# Side-chain preferences of a minibinder against aegerolysin Aa-Pri1

## The starting complex

The starting design was a helical minibinder of 75 residues, set with its first two helices and their linker against aegerolysin Aa-Pri1 from Pezizomycotina. All structures and effects on binding described here were computed rather than measured.

Target sequence: MGNAQWISCLITNATGVELKINKASLSWGKFYSDPNNKNSEIPPSALEGVSIPIGGQYTFNSCGRNGTSSGTEGHVYLAVAGTQIVDIYWSVPWGSSSNIFTPTVTSGPYYANIVGTVPQDGPIGNIGCKVGAAAES

Starting binder: DAPPVAATPHARAEFEALMSVDPDEIDLDPEEEAKMEATGEAMLEQLPRGRRGKRRRYRRILRAIRRRRAARKAA

Backbone model:
């Protein structure tokens, strides 16, 4: 079942400035709002514009579609003042042992670290992404 | 730019997962069926010569996907 392929990503804002989800997209699967109810589907546009205040956190959830033989793959992009700074990519293929979770810094003096372990069998499950300010040289 | 969906590691992993499934039990949304068909076609095209068993299994999965898509158009 596609719902067994899931991710709940906790974004932690440790940057000292407001973060916003600039764009959310899916090539496979769906987003959902209630982590305990995979029927609570929301469109990617429901995530766009979400603010993560200084010191705050936000969780997004995605899974494969109900009753399908497919998983979830997508992106959540974070921005500071309209400039995209992080691309959070995930891949949870149906029946796969090759999960991918890759937060990538695309701009500015930031870092994006994985909090937790990316399992290679089963869903990614609960995982974190801590975004902070890069150290001065 | 981003690679086509059919060429991505995720899309290939999705198709490979179906090789362990009874073709009659494959269940995909219509949009996913189109992506899966394109992925399977690309994988079949890239398969080295002399991989007859794997080629036959890819074709079996592709036929099942194509049958489901044809049934949706007739409905």
């Amino acid at each position: 079942m596609g719902n067994a392929q899931w991710i709940s990503c906790l974004i932690t804002n440790a940057t000292g400035v407001e973060l916003k989800i600039n764009k959310a997209s899916l090539s496979w699967g769906k987003f959902y709002s209630d982590p305990n109810n995979k029927n609570s589907e929301i469109p990617p546009s429901a995530l766009e514009g979400v603010s993560i205040p200084i010191g705050g956190q936000y969780t997004f959830n995605s899974c494969g579609r109900n009753g399908t033989s497919s998983g979830t793959e997508g992106h959540v992009y974070l921005a500071v003042a309209g400039t995209q700074i992080v691309d959070i990519y995930w891949s949870v293929p149906w029946g796969s042992s090759s999960n991918i979770f890759t937060p990538t810094v695309t701009s500015g003096p930031y870092y994006a670290n994985i909090v937790g372990t990316v399992p290679q069998d089963g869903p990614i499950g609960n995982i974190g992404c801590k975004v902070g300010a890069a150290a001065e040289s | 730019d981003a690679p086509p969906v059919a060429a991505t590691p995720h899309a290939r992993a999705e198709f490979e997962a179906l090789m362990s499934v009874d073709p009659d039990e494959i269940d995909l949304d219509p949009e996913e069926e189109a992506k899966m068909e394109a992925t399977g076609e690309a994988m079949l095209e890239q398969l080295p010569r002399g991989r007859r068993g794997k080629r036959r299994r890819y074709r079996r999965i592709l036929r099942a996907i194509r049958r489901r898509r044809a049934a949706r158009k007739a409905a």

Helix 1 lay across the target's W28, P93 and W94, the linker followed target S69, and helix 2 also rested on W28. Each variant was built on the best design so far and compared with it. Mutations always refer to the binder.

## The helices around target W28

The first variant was T8→V + H10→F + L18→M + K35→W. Binder H10 and K35 both touched target W28 and hydrogen-bonded to target S91 and the S27 backbone, respectively, while T8 and L18 only grazed the surface. The modelled interface deteriorated, and no reliable placement emerged. Phenylalanine cannot reproduce histidine's side-chain hydrogen bond, which may have contributed.

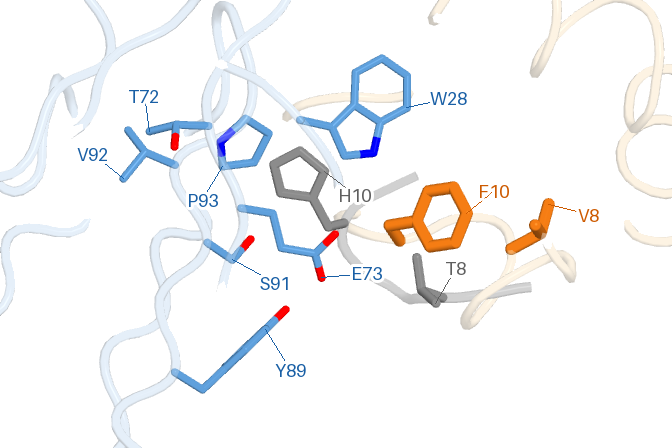
H10→F and T8→V overlaid on the earlier pose near target W28, E73 and S91, with old side chains gray, new ones orange and target residues blue. Here and below, any dashes link polar atoms that lie close in one sampled model; the text goes by what most predictions agree on, which may be fewer bonds.

V5→F + A17→V changed a loop residue without steady contacts and an alanine lying against target W94. The predicted effect was negative, with the binding position uncertain. Branched valine may fit poorly there, and it favors helices less than alanine.

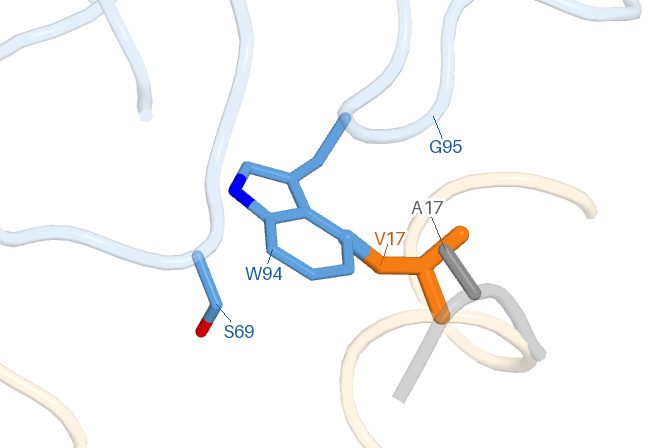
A17→V beside target W94 and G95.

In A2→L + H10→F + D22→P + D27→K, only H10 and the linker's D27, whose backbone bonded to target S69, had held steady contacts. The modelled interaction got weaker and lacked a dependable geometry. Loss of the histidine was again a possible cause.

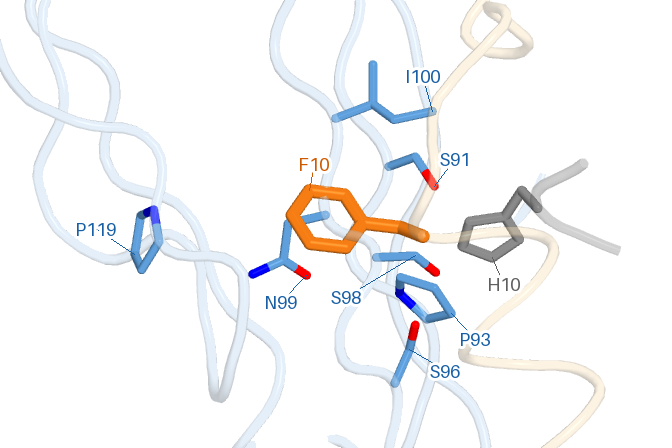
H10→F overlaid on the earlier pose, with target S91, P93 and S96.

E25→R + M36→F replaced a linker residue brushing target S69 and a helix 2 methionine resting on target W28. The modelled interface deteriorated, leaving the arrangement unresolved. A rigid ring may adapt to the tryptophan less readily than flexible methionine.

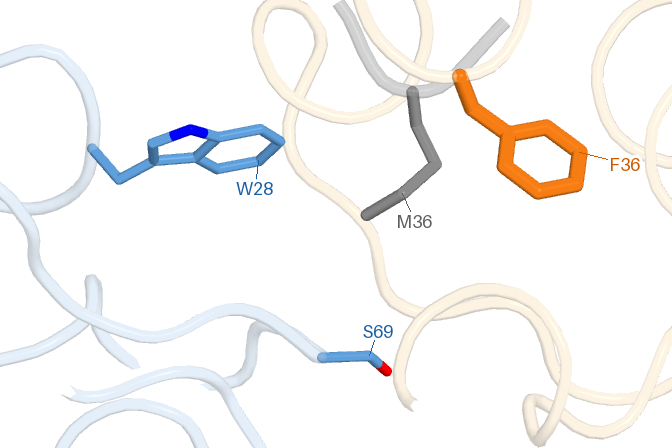
M36→F overlaid on the earlier pose, with target W28 and S69.

## The polar contacts at target S70 and G71

E14→V + L18→K + D27→G + E32→T altered the marginal L18, the S69-bound D27 and two glutamates. E14 had hydrogen-bonded to the target backbone at G71 and W94, and E32 to target S70. The predicted effect was negative, and the binder could not be placed with confidence. Valine cannot make such side-chain bonds, and threonine probably lacked the reach.

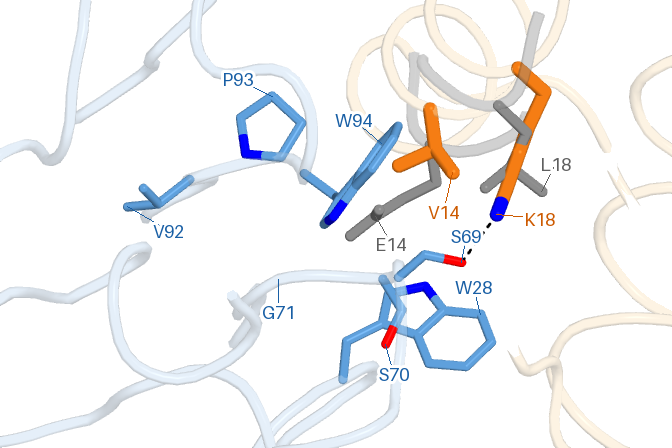
E14→V and L18→K near target S70, G71 and W94.

A11→G + E14→Q + I26→L + E32→R changed the same glutamates, plus two residues with little or no target contact. The modelled interaction got weaker, without a trustworthy pose. Charge reversal at 32 or a helix-loosening glycine could have been responsible.

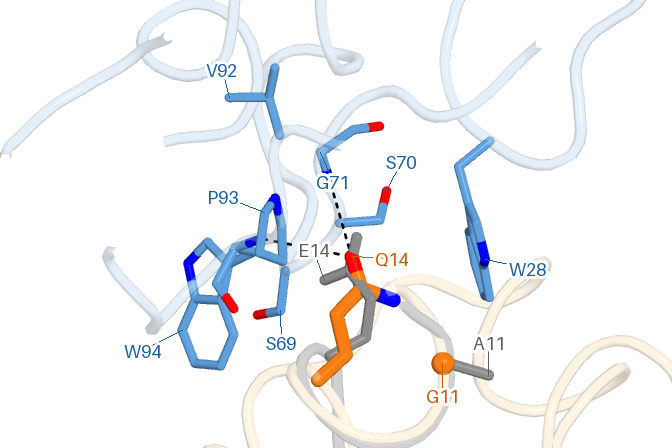
E14→Q and A11→G near target W28, G71 and W94.

A17→S + E25→D + E32→D + K35→H touched the binder's contacts with target W94, S69, S70 and S27, respectively. The modelled interface deteriorated and no clear docking remained. The shorter residues at 32 and 35 may have fallen short of their partners.

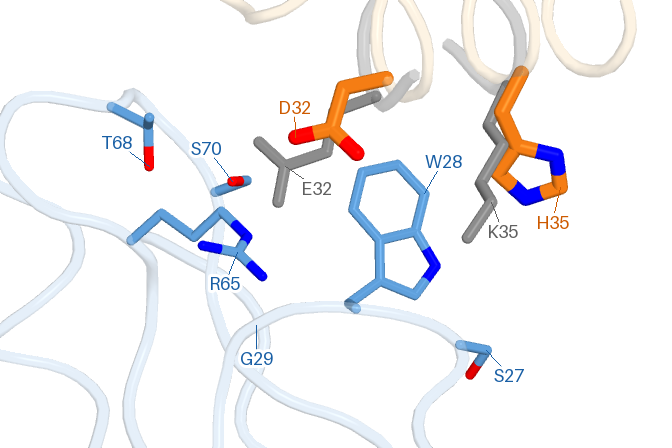
E32→D and K35→H overlaid on the earlier pose, with target S27, W28 and S70.

## Helix 1 and the target's P93–W94 loop

E14→Q + I61→V paired the glutamate bonded to the G71 and W94 backbone with a helix 3 residue lacking steady target contact. The modelled interface improved greatly, and this became the best design so far.

Q14 kept those hydrogen bonds and now lay against W94 rather than W28. Binder A11 reached target W28, A17 reached G95, and E32 bonded to the target's G29 backbone. A neutral amide can both donate and accept hydrogen bonds, and is easier to bury than a carboxylate. Q14 was therefore the likelier cause, although it was not tested alone and had not rescued the earlier variant containing it.

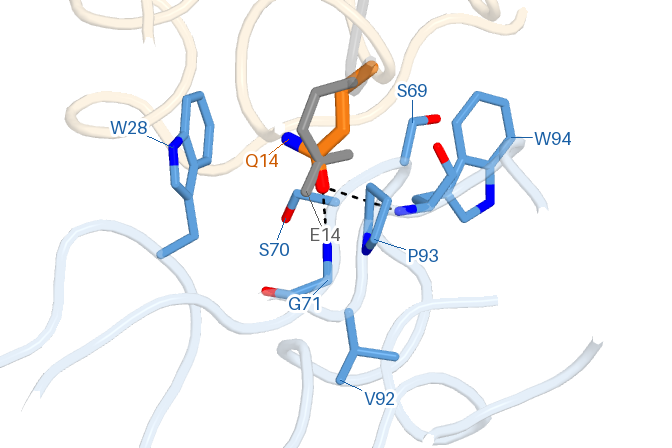
E14→Q among target S70, G71, P93 and W94.

H10→Y + Q14→E replaced the histidine bonded to target S91 and the glutamine bonded to the G71 and W94 backbone. The predicted effect was strongly negative, with no convincing pose. Restored charge, a larger ring or both may have disturbed this closely fitted region.

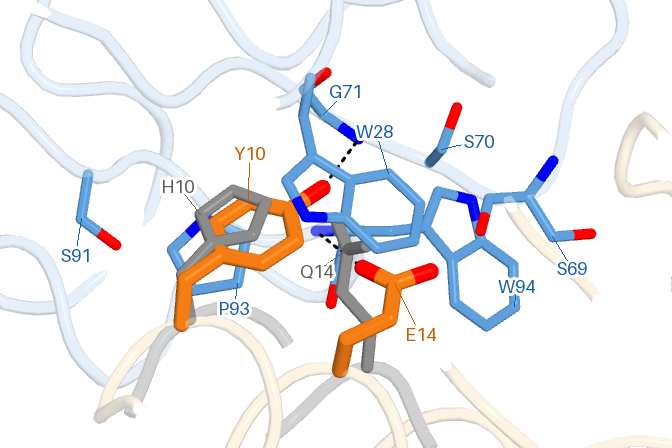
H10→Y and Q14→E near target G71, S91 and W94.

Q14→D + L18→F changed that glutamine and a leucine skimming target S69 and W94. The modelled interaction got much weaker, and its geometry was uncertain. Aspartate is both charged and shorter, probably a poor match for the backbone groups that Q14 reached.

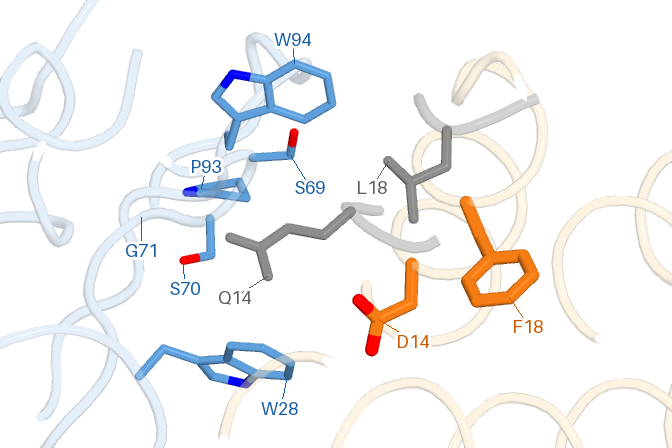
Q14→D and L18→F overlaid on the earlier pose, with target S69, G71 and W94.

## The linker and its neighbors along target S69

In V5→I + M19→A + D22→P + D27→K, only D27 had a steady contact, its backbone bond to target S69. The modelled interaction got stronger, and all four mutations were carried forward.

K27 kept that bond, added another to S69 and lay against target M1. Binder A11 lost target W28, D29 lost its salt bridge to R65, and E32 lost its bond to G29. Lysine's long aliphatic stem may suit methionine, and proline may have stiffened the linker, but neither was isolated. Both had appeared in an unfavorable variant that included H10→F.

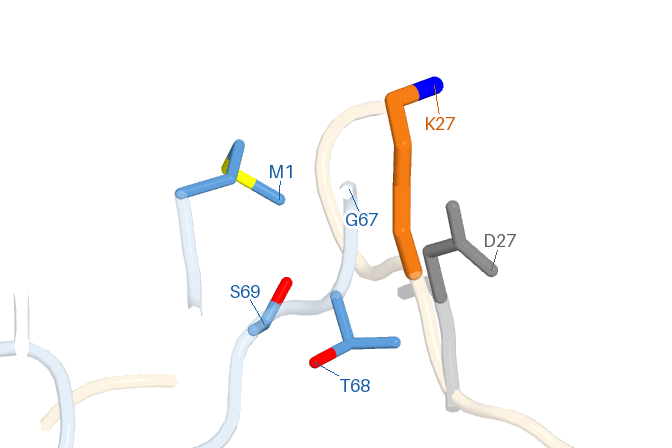
D27→K beside target M1, T68 and S69.

Q14→Y + K27→Y put aromatic rings in place of the backbone-binding glutamine and the lysine against target M1. The modelled interface deteriorated sharply, and the pose became unreliable. Tyrosine probably could not reproduce glutamine's fit between target S70 and W94.

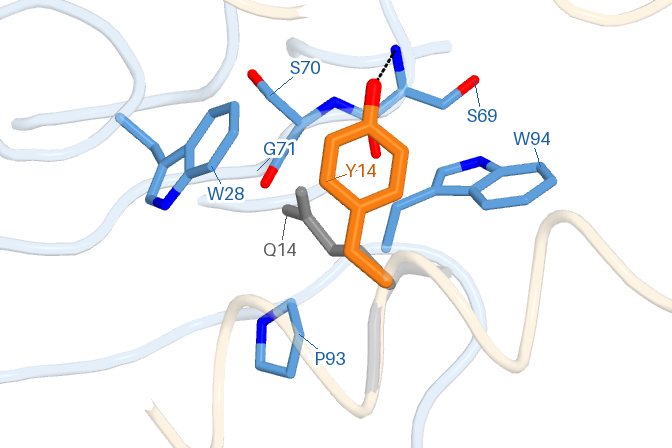
Q14→Y near target S70, G71 and W94.

A11→G + A17→S + L28→I + E32→K altered residues that had, respectively, grazed target W28, touched W94 and G95, rested on S69, and bonded to S70. The predicted effect was strongly negative.

G11 had no steady contact, S17 gained a bond to the W94 backbone but lost G95, and I28 merely brushed target T68. K32 stayed on W28 but bonded to the target's S27 backbone instead of S70. The new bonds apparently did not offset the loosened hold on the S69–S70 loop.

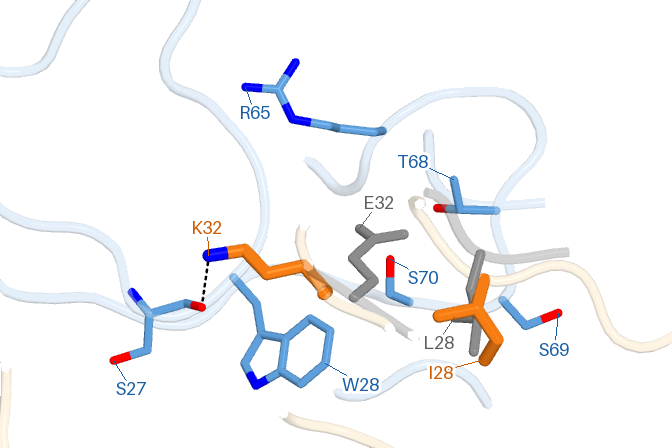
E32→K and L28→I near target S27, W28, S69 and S70.

## The margins of the interface

S20→R + P23→L changed residues at the end of helix 1 and in the linker, neither in steady contact with the target. The modelled interface improved, making this the best design so far. Neither new side chain engaged the target, so the contacts did not explain the gain.

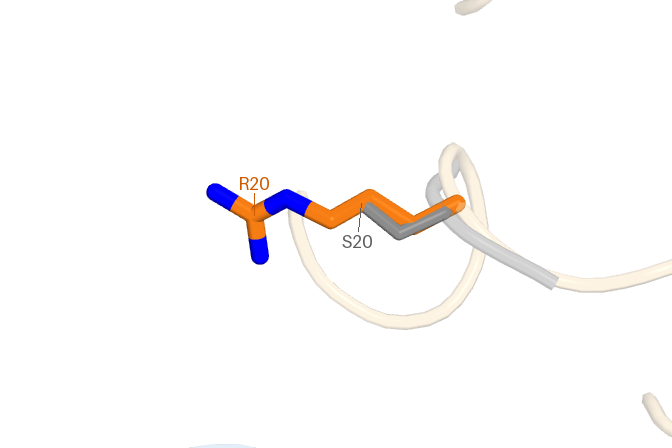
S20→R, with no target residue close enough to be drawn.

A7→L + V21→I + P22→N + K27→V changed two noncontacting residues, the valine on target W94 and the lysine on target M1. The modelled interaction got weaker.

I21 retained W94, while V27 kept the S69 bonds but exchanged M1 for T68. Binder T8 gained a hydrogen bond to target E73, and E25 lost its backbone bond to S69. A shorter side chain at 27 or a more mobile linker may have been the cost.

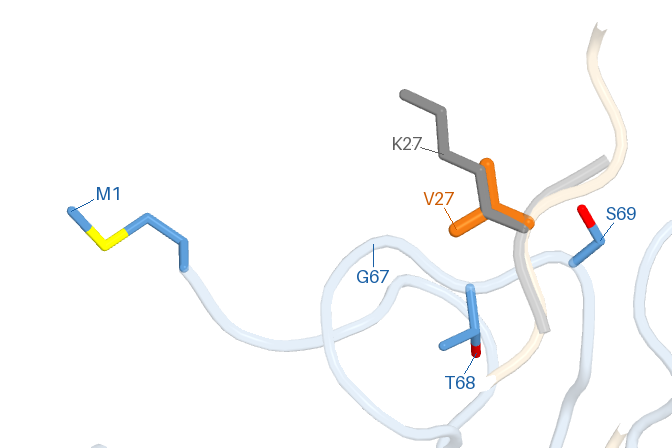
K27→V beside target M1, T68 and S69.

A17→K + L18→R + K27→R + D29→E replaced two residues on target W94, the lysine on M1 and an aspartate just reaching R65. The predicted effect was negative.

K17 and R27 preserved their predecessors' contacts, R18 added W28 and a bond to the S69 backbone, E29 met R65, and binder T8 bonded to E73. However, binder A13 lost target P93, Q14 lost S70, and E25 lost its S69 bond. The longer side chains may have nudged helix 1 from its seat.

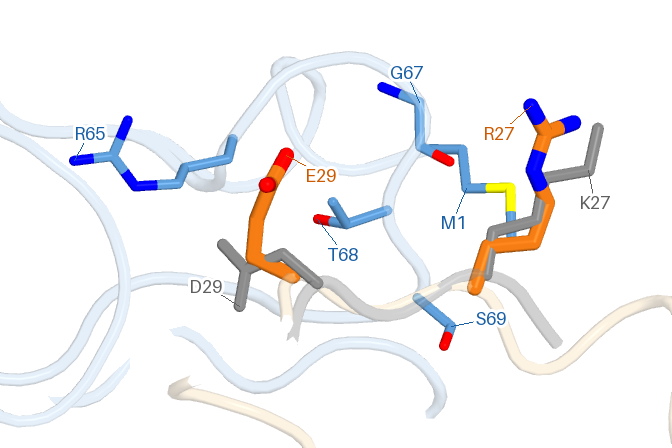
K27→R and D29→E near target M1, R65 and S69.

T8→S + E31→D trimmed a threonine grazing target E73 and a helix 2 glutamate without steady contact. The predicted effect was neutral, and the variant was not kept. S8 still grazed E73 and D31 remained unengaged, although binder L28 lost target S69. Both positions seemed to tolerate conservative change.

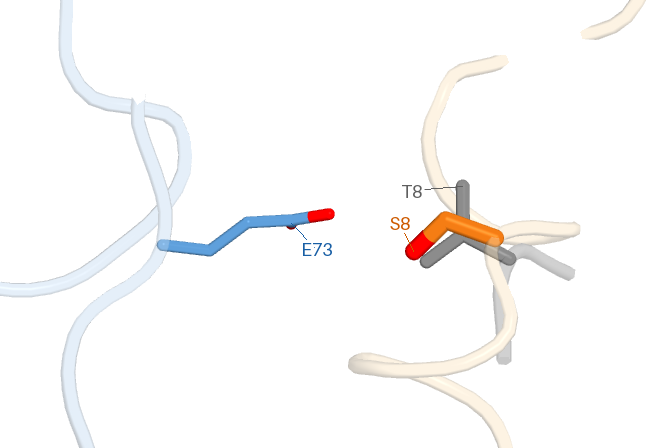
T8→S beside target E73.

## The interface as a whole

The best design overall carried V5→I + E14→Q + M19→A + S20→R + D22→P + P23→L + D27→K + I61→V. Its modelled interface was confidently placed and greatly improved over the start.

Final binder: DAPPIAATPHARAQFEALARVPLDEIKLDPEEEAKMEATGEAMLEQLPRGRRGKRRRYRRVLRAIRRRRAARKAA

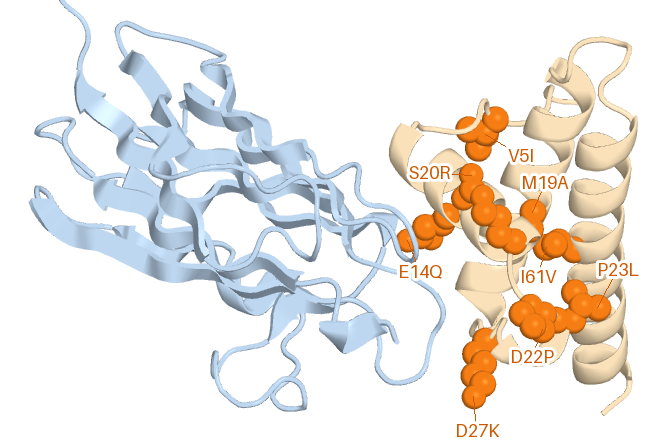
The final complex, with the target pale blue, the binder pale orange and side chains differing from the start as orange spheres.

Since every variant combined mutations, preferences at single positions remain inferences. On helix 1, the predictions favor histidine at 10, between target W28 and P93 and bonded to S91, and neutral glutamine at 14, bonded to the G71 and W94 backbone. Small alanines at 13 and 17, with nonpolar L18 and V21, suit the target's P93–G95 loop.

In the linker, they favor backbone bonds to target S69 from positions 25 and 27, a long side chain such as lysine at 27 to reach M1, and leucine at 28. On helix 2, they favor glutamate at 32 for target S70, lysine at 35 for the S27 backbone, and flexible methionine at 36, all resting on W28.

The predictions argue against phenylalanine or tyrosine at 10, acidic or aromatic residues at 14, larger residues at 17, and shortened or positively charged residues at 32. They also disfavor gaining peripheral contacts at the expense of the fit against target S69, S70 and P93.